Scientist: The target is the double-stranded RNA-binding domain of Helicobacter pylori ribonuclease 3: DYKTALQELTQAQFCVIPTYQLLQEKGPDHHKEFEMALYIQDKMYATAKGKSKKEAEQQCAYYALQKLKE

The starting design is a nanobody: QVQLQESGGGLVQAGGSLRLSCAASGYTSLIRILGWYRQAPGKEREFVAAIDRDGGTHYADSVKGRFTISRDNAKNTVYLQMNSLKPEDTAVYYCAAFLGYGGGKIYWGQGTQVTVSS

Modelled complex:
């Protein structure tokens, strides 16, 4: 679970948890697309789209983990 | 609480440029992300661009490479440089502020009209 892994990493390294912000949702109810932003300590580490907020958040967490390993 | 005032809209020919500004006032230390949205007649308001305090940016696919968001933290002002404008960019452009909590409400400006003629 990428969200859980990211939270564990940010708590260990920065003593904070990531936060997620909905940027937009659009489309009809049966074809909604959600775009989420993820930030840690006021820096936007990732944005991602998904068919649900959870999917978009998981994708954000994946991208943030990649950046933090760099 | 947070107040946002846009300026810089107007009429421009296709291929032209405009620069929008948005001055933030009120509880500006709580603003985590500043951004721009737009709404064309009969359409949903859509995301255009966002910038965090450190200058990290994100753009909608439809404006990448043509629009540049920037901010001046000392002036609490966000800018949108719009180049290579197309008639489909015609919309009311809204400044948006996201405060320090995930899932928080977005604070909106009054909007500024951008009209791109062919």
């Amino acid at each position: 679970d990428y969200k859980t892994a990211l939270q564990e990493l940010t708590q260990a390294q920065f003593c904070v948890i990531p936060t997620y912000q909905l940027l937009q949702e659009k489309g009809p109810d049966h074809h909604k697309e959600f775009e989420m932003a993820l930030y840690i300590q006021d820096k936007m580490y990732a944005t991602a789209k998904g068919k649900s907020k959870k999917e978009a958040e998981q994708q954000c967490a994946y991208y943030a983990l990649q950046k933090l390993k760099e | 609480q947070v107040q946002l005032q846009e300026s810089g809209g107007g009429l421009v020919q296709a291929g032209g440029s405009l620069r929008l500004s948005c001055a933030a006032s009120g509880y500006t230390s709580l603003i985590r992300i500043l951004g721009w949205y737009r709404q064309a007649p009969g359409k949903e308001r859509e995301f255009v661009a966002a910038i965090d305090r450190d200058g990290g940016t994100h753009y909608a696919d439809s404006v990448k490479g043509r629009f540049t968001i920037s901010r001046d933290n000392a002036k609490n002002t966000v800018y949108l440089q719009m180049n290579s404008l197309k008639p489909e960019d015609t919309a009311v452009y809204y400044c948006a502020a996201f405060l320090g909590y995930g899932g928080g409400k977005i604070y909106w400006g009054q909007g500024t009209q951008v009209t791109v003629s062919s």

How does it sit on the target?

Colleague: The structures and binding effects described here all come from prediction, not measurement. Numbering runs sequentially along each chain, without an antibody scheme.

The nanobody lies against the target's strands and an adjoining loop. In CDR1, Arg32 hydrogen-bonds to target Thr19, forms a salt bridge with target Asp42 and joins Ile33 against target Tyr39. CDR2 meets target Glu35, Asp42, Met44 and Thr47, while CDR3 reaches target Tyr20, Gln21 and Leu23. The framework also takes part: Tyr37 and Phe47 rest on target Leu23, and Glu46 and Asp61 pair with target Lys26 and Lys49, respectively.

Scientist: The first step combines G56T and H58P in CDR2. What happens?

Colleague: Gly56 grazes target Met44, while His58 hydrogen-bonds to target Glu35 and Thr47 and lies against the latter. The pair ranks lower, so the starting design stays. No reliable pose emerges. Proline may distort the backbone, but this step cannot separate the two edits.

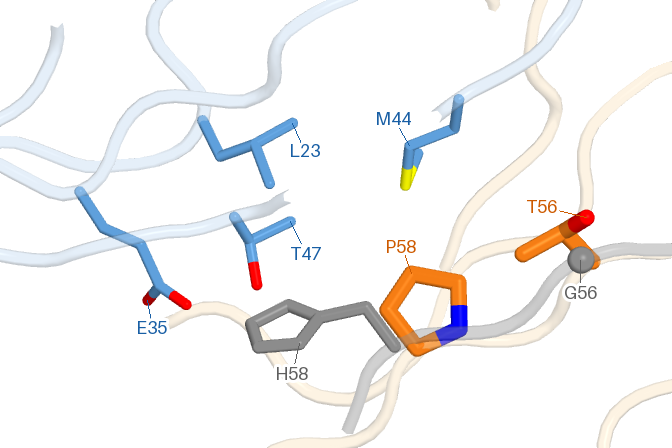
G56T and H58P near target Leu23, Glu35, Met44 and Thr47, with old side chains in gray, new ones in orange and target residues in blue. Throughout, dashed lines are the polar contacts of just the one model drawn; the description keeps to bonds found in a majority of the models.

Scientist: What about G100R in CDR3?

Colleague: Gly100 has no consistent contact with the target. Predicted affinity rises with the edit, and it is carried forward. Arg100 forms a salt bridge with target Asp42, so the gain probably comes from a long, positive side chain reaching that acidic loop residue.

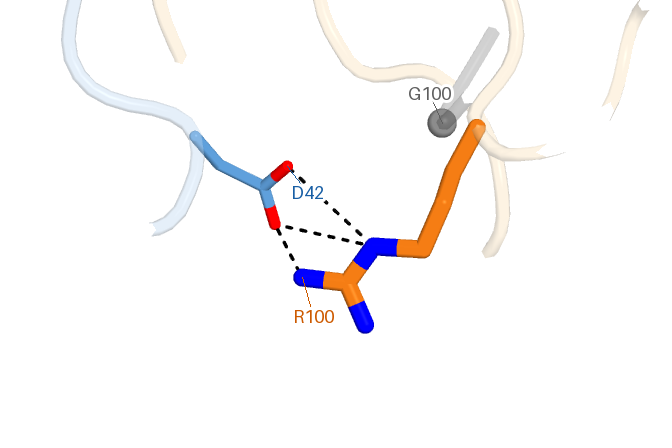
G100R beside target Asp42.

Scientist: And A50L in CDR2?

Colleague: Ala50 only brushes target Met44. The variant ranks about level with the best design so far, and alanine stays. Leu50 settles against target Leu23 and Met44, but Arg32 loses its hydrogen bond to target Thr19, Ile33 its packing with target Met44, and Phe47 its packing with target Leu23. The gains and losses may cancel.

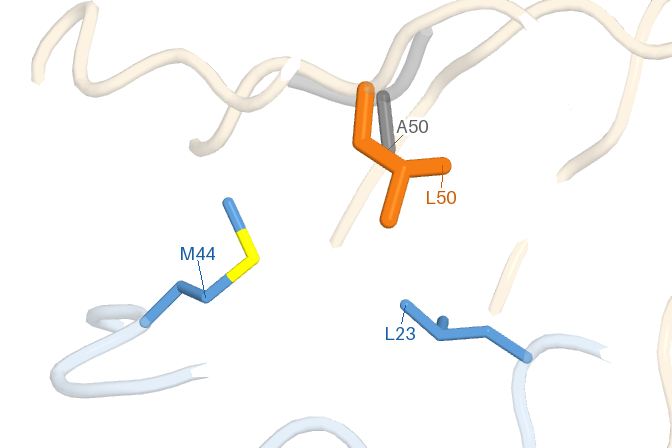
A50L with target Leu23 and Met44.

Scientist: How do D54Y and F98I fare together?

Colleague: Asp54 in CDR2 rests against target Lys43, and Phe98 in CDR3 against target Gln21 and Leu23. The pair is predicted to stabilize the complex, and both edits join G100R.

Tyr54 covers target Asp42 as well as Lys43, while Ile98 keeps only target Gln21. Elsewhere, Asp52 gains packing with target Met44 as Ile33 loses it, and Arg32 loses its hydrogen bond to target Thr19. Tyrosine may help by offering a broad surface and removing a negative charge near target Asp42, but neither edit can be credited alone.

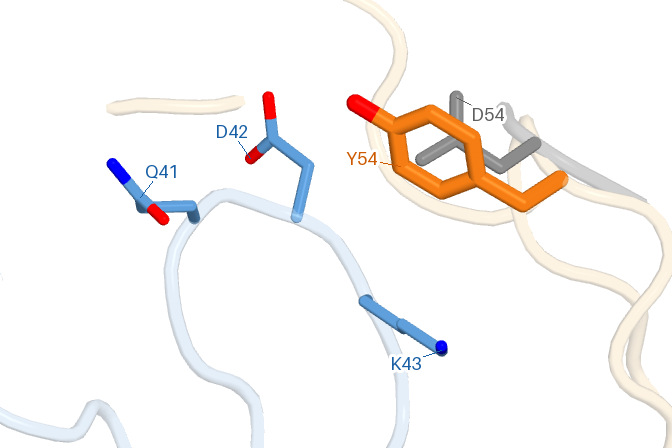
D54Y beside target Gln41, Asp42 and Lys43.

Scientist: What does G104L do in CDR3?

Colleague: Gly104 hydrogen-bonds through its backbone to target Gln21. The leucine variant is predicted to bind more weakly and is set aside. It keeps that bond and adds packing against the same glutamine, so the contacts don't explain the decline. Perhaps the loop needs a backbone shape that glycine adopts more easily.

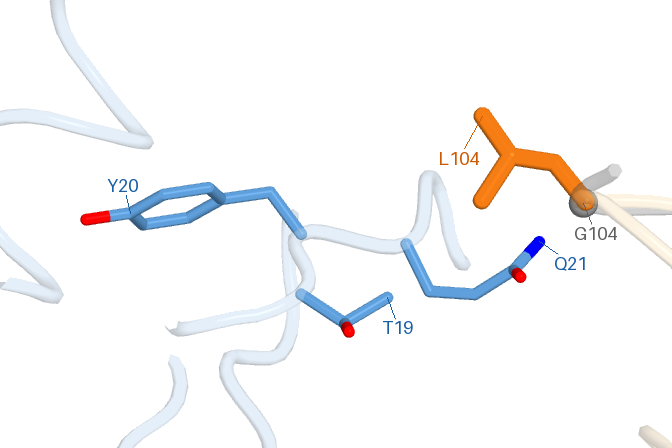
G104L near target Thr19, Tyr20 and Gln21.

Scientist: What about G56T by itself?

Colleague: Gly56 makes only glancing contact with target Met44. Predicted affinity is essentially unchanged, and the edit is not kept. Thr56 skims target Lys43 and Met44, while Asp52 stops packing against that methionine. This points to proline as the likelier problem in the first step, though the surrounding design now differs.

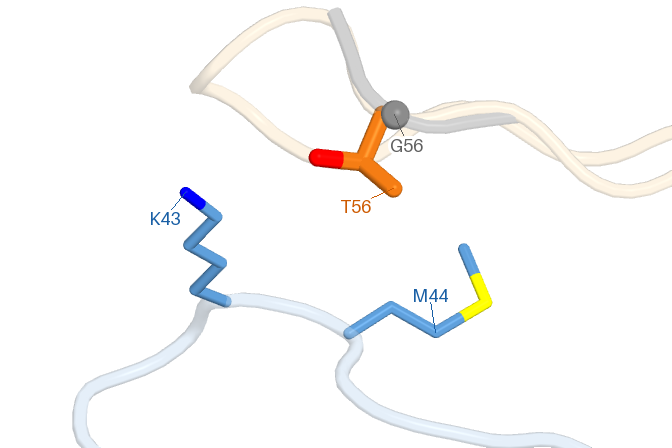
G56T with target Lys43 and Met44.

Scientist: The next step is I98Y. How does it compare?

Colleague: Ile98 sits against target Gln21. Tyrosine is predicted to destabilize the complex, so isoleucine remains. Tyr98 meets the same glutamine, leaving no clear explanation in the contacts. Its larger ring and hydroxyl may be harder to accommodate here.

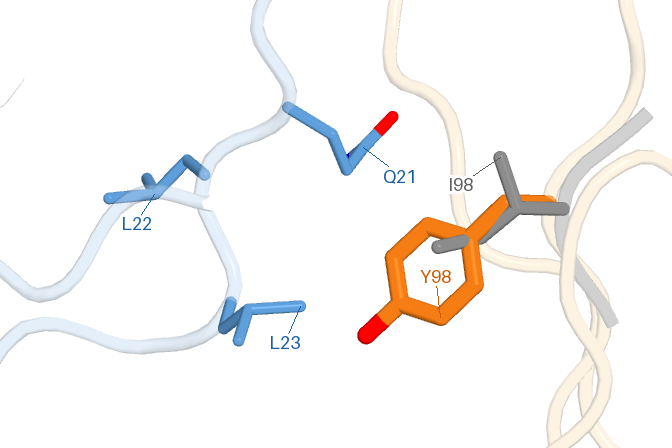
I98Y near target Gln21, Leu22 and Leu23.

Scientist: And I33A in CDR1?

Colleague: Ile33 leans on target Tyr39. The alanine variant is expected to be a stronger binder and becomes the best design so far. Ala33 still meets that tyrosine, and neighboring Arg32 recovers its hydrogen bond to target Thr19. A methyl group seems sufficient against the ring, and the smaller side chain may give the arginine room to settle.

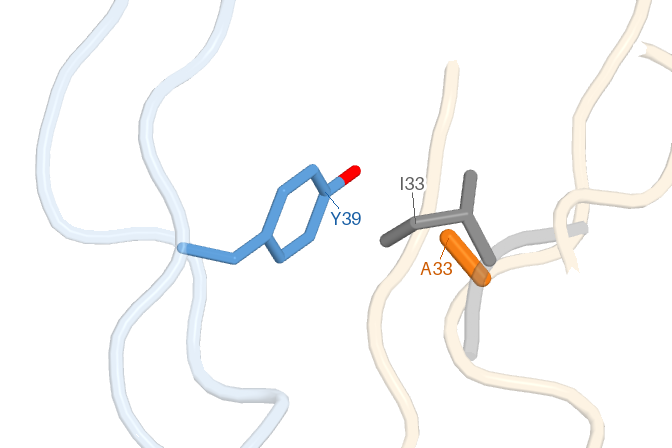
I33A beside target Tyr39.

Scientist: With Ala33 in place, what does A50L do?

Colleague: Ala50 still just grazes target Met44. The ranking hardly moves, so alanine stays. Leu50 makes only faint contact with target Leu23, Tyr39 and Met44, while His58 gains packing against target Glu35. The extra hydrophobic bulk apparently finds no snug fit.

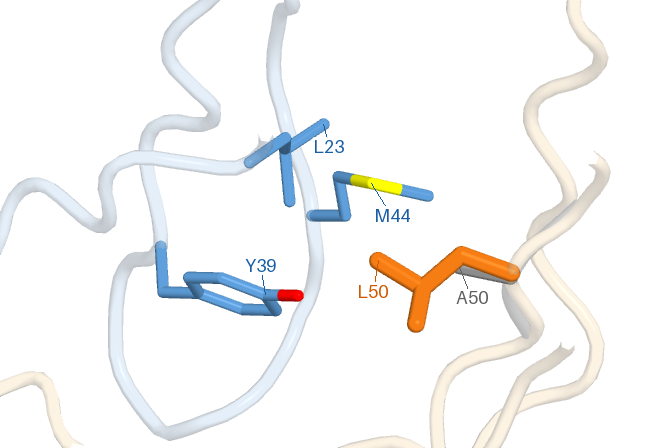
A50L with target Leu23, Tyr39 and Met44.

Scientist: What happens with H58A?

Colleague: His58 hydrogen-bonds to target Glu35 and Thr47 and lies against target Met44 and Thr47. Predicted affinity holds about steady, and the edit is not adopted. Ala58 retains only the methionine contact. The histidine's hydrogen bonds may bring little net benefit, since polar groups must give up bonds to water to form them.

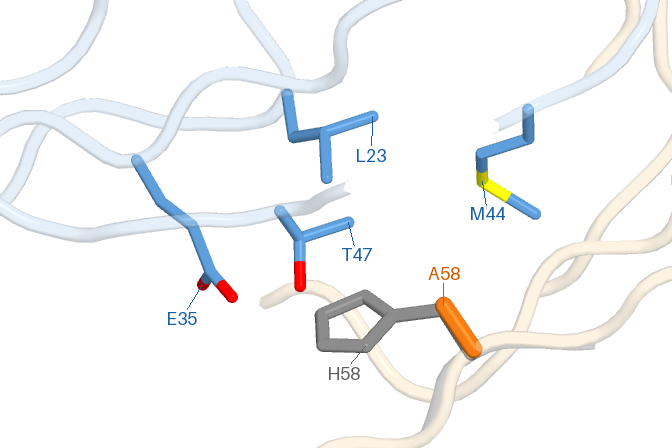
H58A near target Leu23, Glu35, Met44 and Thr47.

Scientist: How does G56T fare on the design carrying Ala33?

Colleague: Gly56 remains at the fringe of target Met44. The variant is expected to bind about equally well, and glycine stays. Thr56 now packs against the methionine, and Arg53 gains a salt bridge with target Asp42. Those added contacts bring no evident predicted advantage.

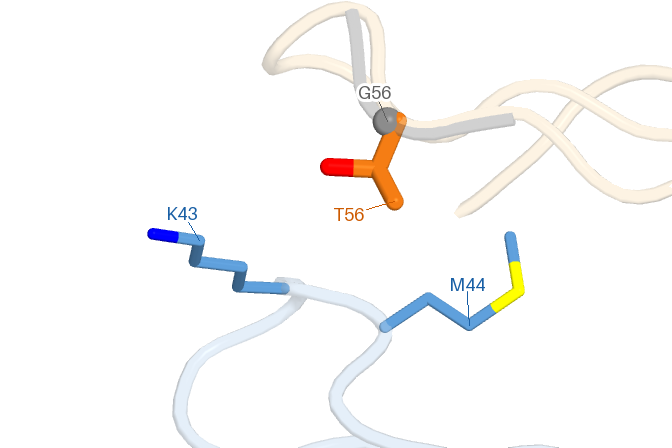
G56T beside target Lys43 and Met44.

Scientist: What about H58V?

Colleague: His58 has its hydrogen bonds to target Glu35 and Thr47, along with packing against target Met44 and Thr47. With valine, predicted affinity falls, so histidine is retained. Val58 keeps the packing and loses the hydrogen bonds. Alanine loses them too without a penalty, so that loss alone is an inadequate explanation. Valine's branching close to the backbone may fit this site poorly.

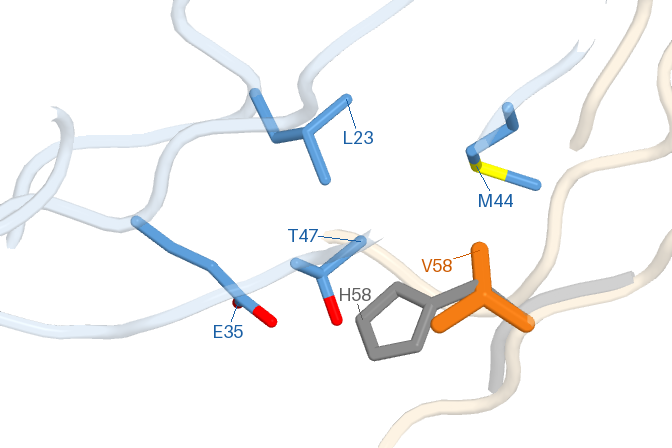
H58V with target Leu23, Glu35, Met44 and Thr47.

Scientist: And the neighboring edit, T57A?

Colleague: Thr57 in CDR2 scarcely reaches target Met44. The edit is predicted to leave the complex about as stable and is not carried forward. Ala57 has the same marginal contact, suggesting that the threonine side chain contributes little to the interface.

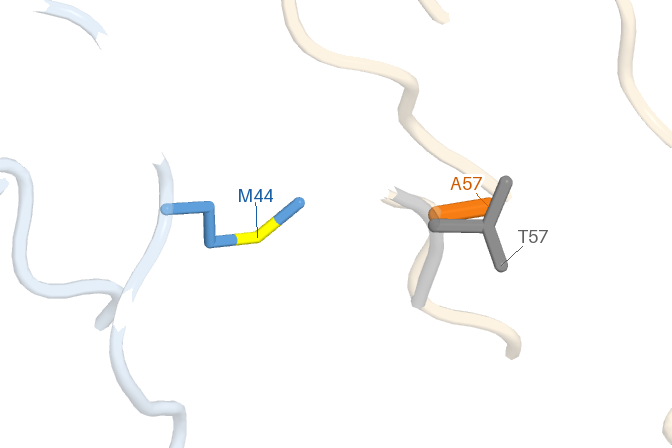
T57A near target Met44.

Scientist: What does G104D do?

Colleague: Gly104 has its backbone hydrogen bond to target Gln21. The aspartate variant ranks lower and is dropped. Asp104 preserves that bond, adds one to the backbone of target Leu22 and forms a salt bridge with target Lys53. These contacts don't account for the result. As with leucine, the cost may lie in replacing glycine in this loop.

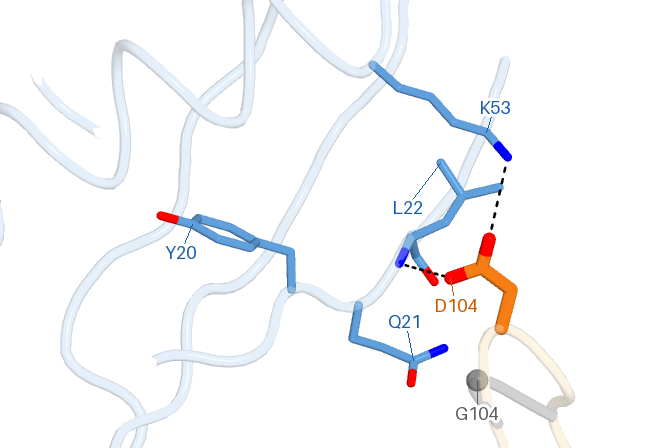
G104D with target Tyr20, Gln21, Leu22 and Lys53.

Scientist: How about G56T together with G103A?

Colleague: Gly56 brushes target Met44, and Gly103 in CDR3 has no persistent target contact in the best design so far. The pair ranks about the same, and neither edit is kept. Thr56 rests on the methionine, while Ala103 finds no steady partner. Since G56T alone is also neutral, a methyl group at position 103 appears tolerated.

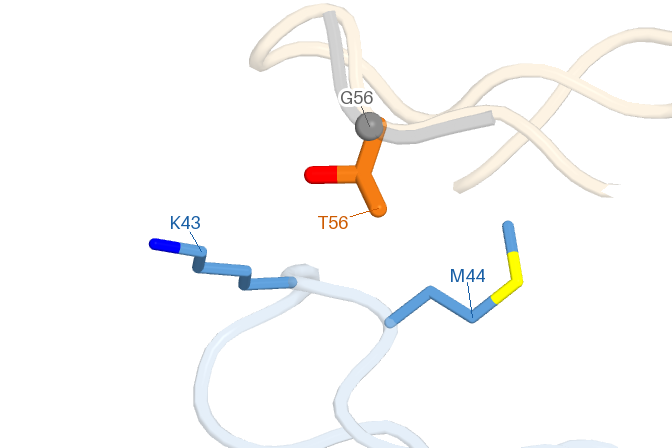
G56T near target Lys43 and Met44.

Scientist: And G104L, this time with Ala33 present?

Colleague: Gly104 again starts with its backbone bonded to target Gln21. This variant is expected to be a much weaker binder, and glycine stays. Leu104 retains the hydrogen bond but lacks the packing it shows in the earlier step. The contacts leave so large a drop unexplained, though it fits the idea that the loop needs glycine's flexibility or small size.

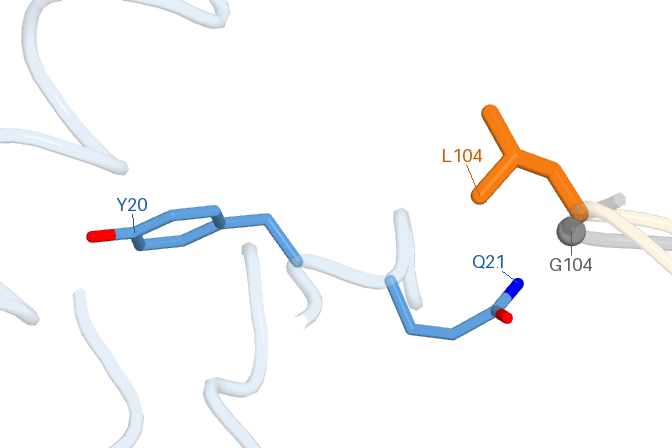
G104L beside target Tyr20 and Gln21.

Scientist: Which design is best overall?

Colleague: The one carrying I33A, D54Y, F98I and G100R: QVQLQESGGGLVQAGGSLRLSCAASGYTSLIRALGWYRQAPGKEREFVAAIDRYGGTHYADSVKGRFTISRDNAKNTVYLQMNSLKPEDTAVYYCAAILRYGGGKIYWGQGTQVTVSS

It is predicted to bind far more tightly than the starting design, and its interface is modelled with confidence.

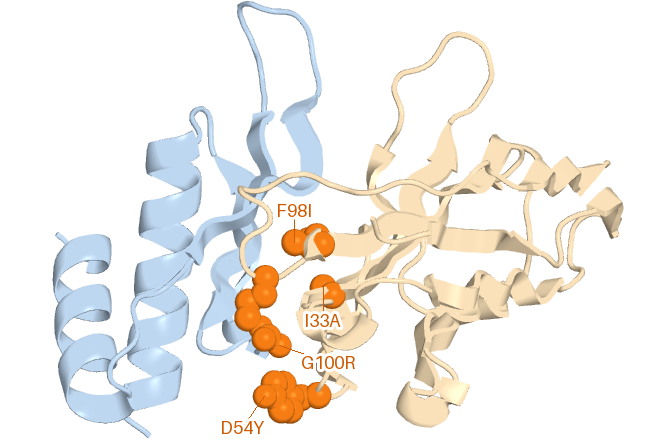
The whole final complex, with the target in pale blue, the binder in pale orange and the side chains from I33A, D54Y, F98I and G100R as orange spheres.

Scientist: So what does this target want from a binder?

Colleague: The predictions favor positive charge around target Asp42, where binder Arg32 and Arg100 form salt bridges and Arg53 lies alongside. They favor a small side chain at binder position 33, against target Tyr39. Tyr54 over target Asp42 and Lys43, and Ile98 against target Gln21, are favored as a pair.

The framework contacts also persist, though no edit tests them: Tyr37 and Phe47 on target Leu23, and Glu46 and Asp61 opposite target Lys26 and Lys49. The same holds for the hydrogen bond from Asp52 in CDR2 to the backbone of target Met44.

On the binder, the predictions favor keeping glycine at 104 and histidine or alanine at 58. They disfavor leucine or aspartate at 104, tyrosine at 98, and valine and possibly proline at 58. Extra bulk at 50 or 56 brings no predicted gain, even where it adds contact with target Met44.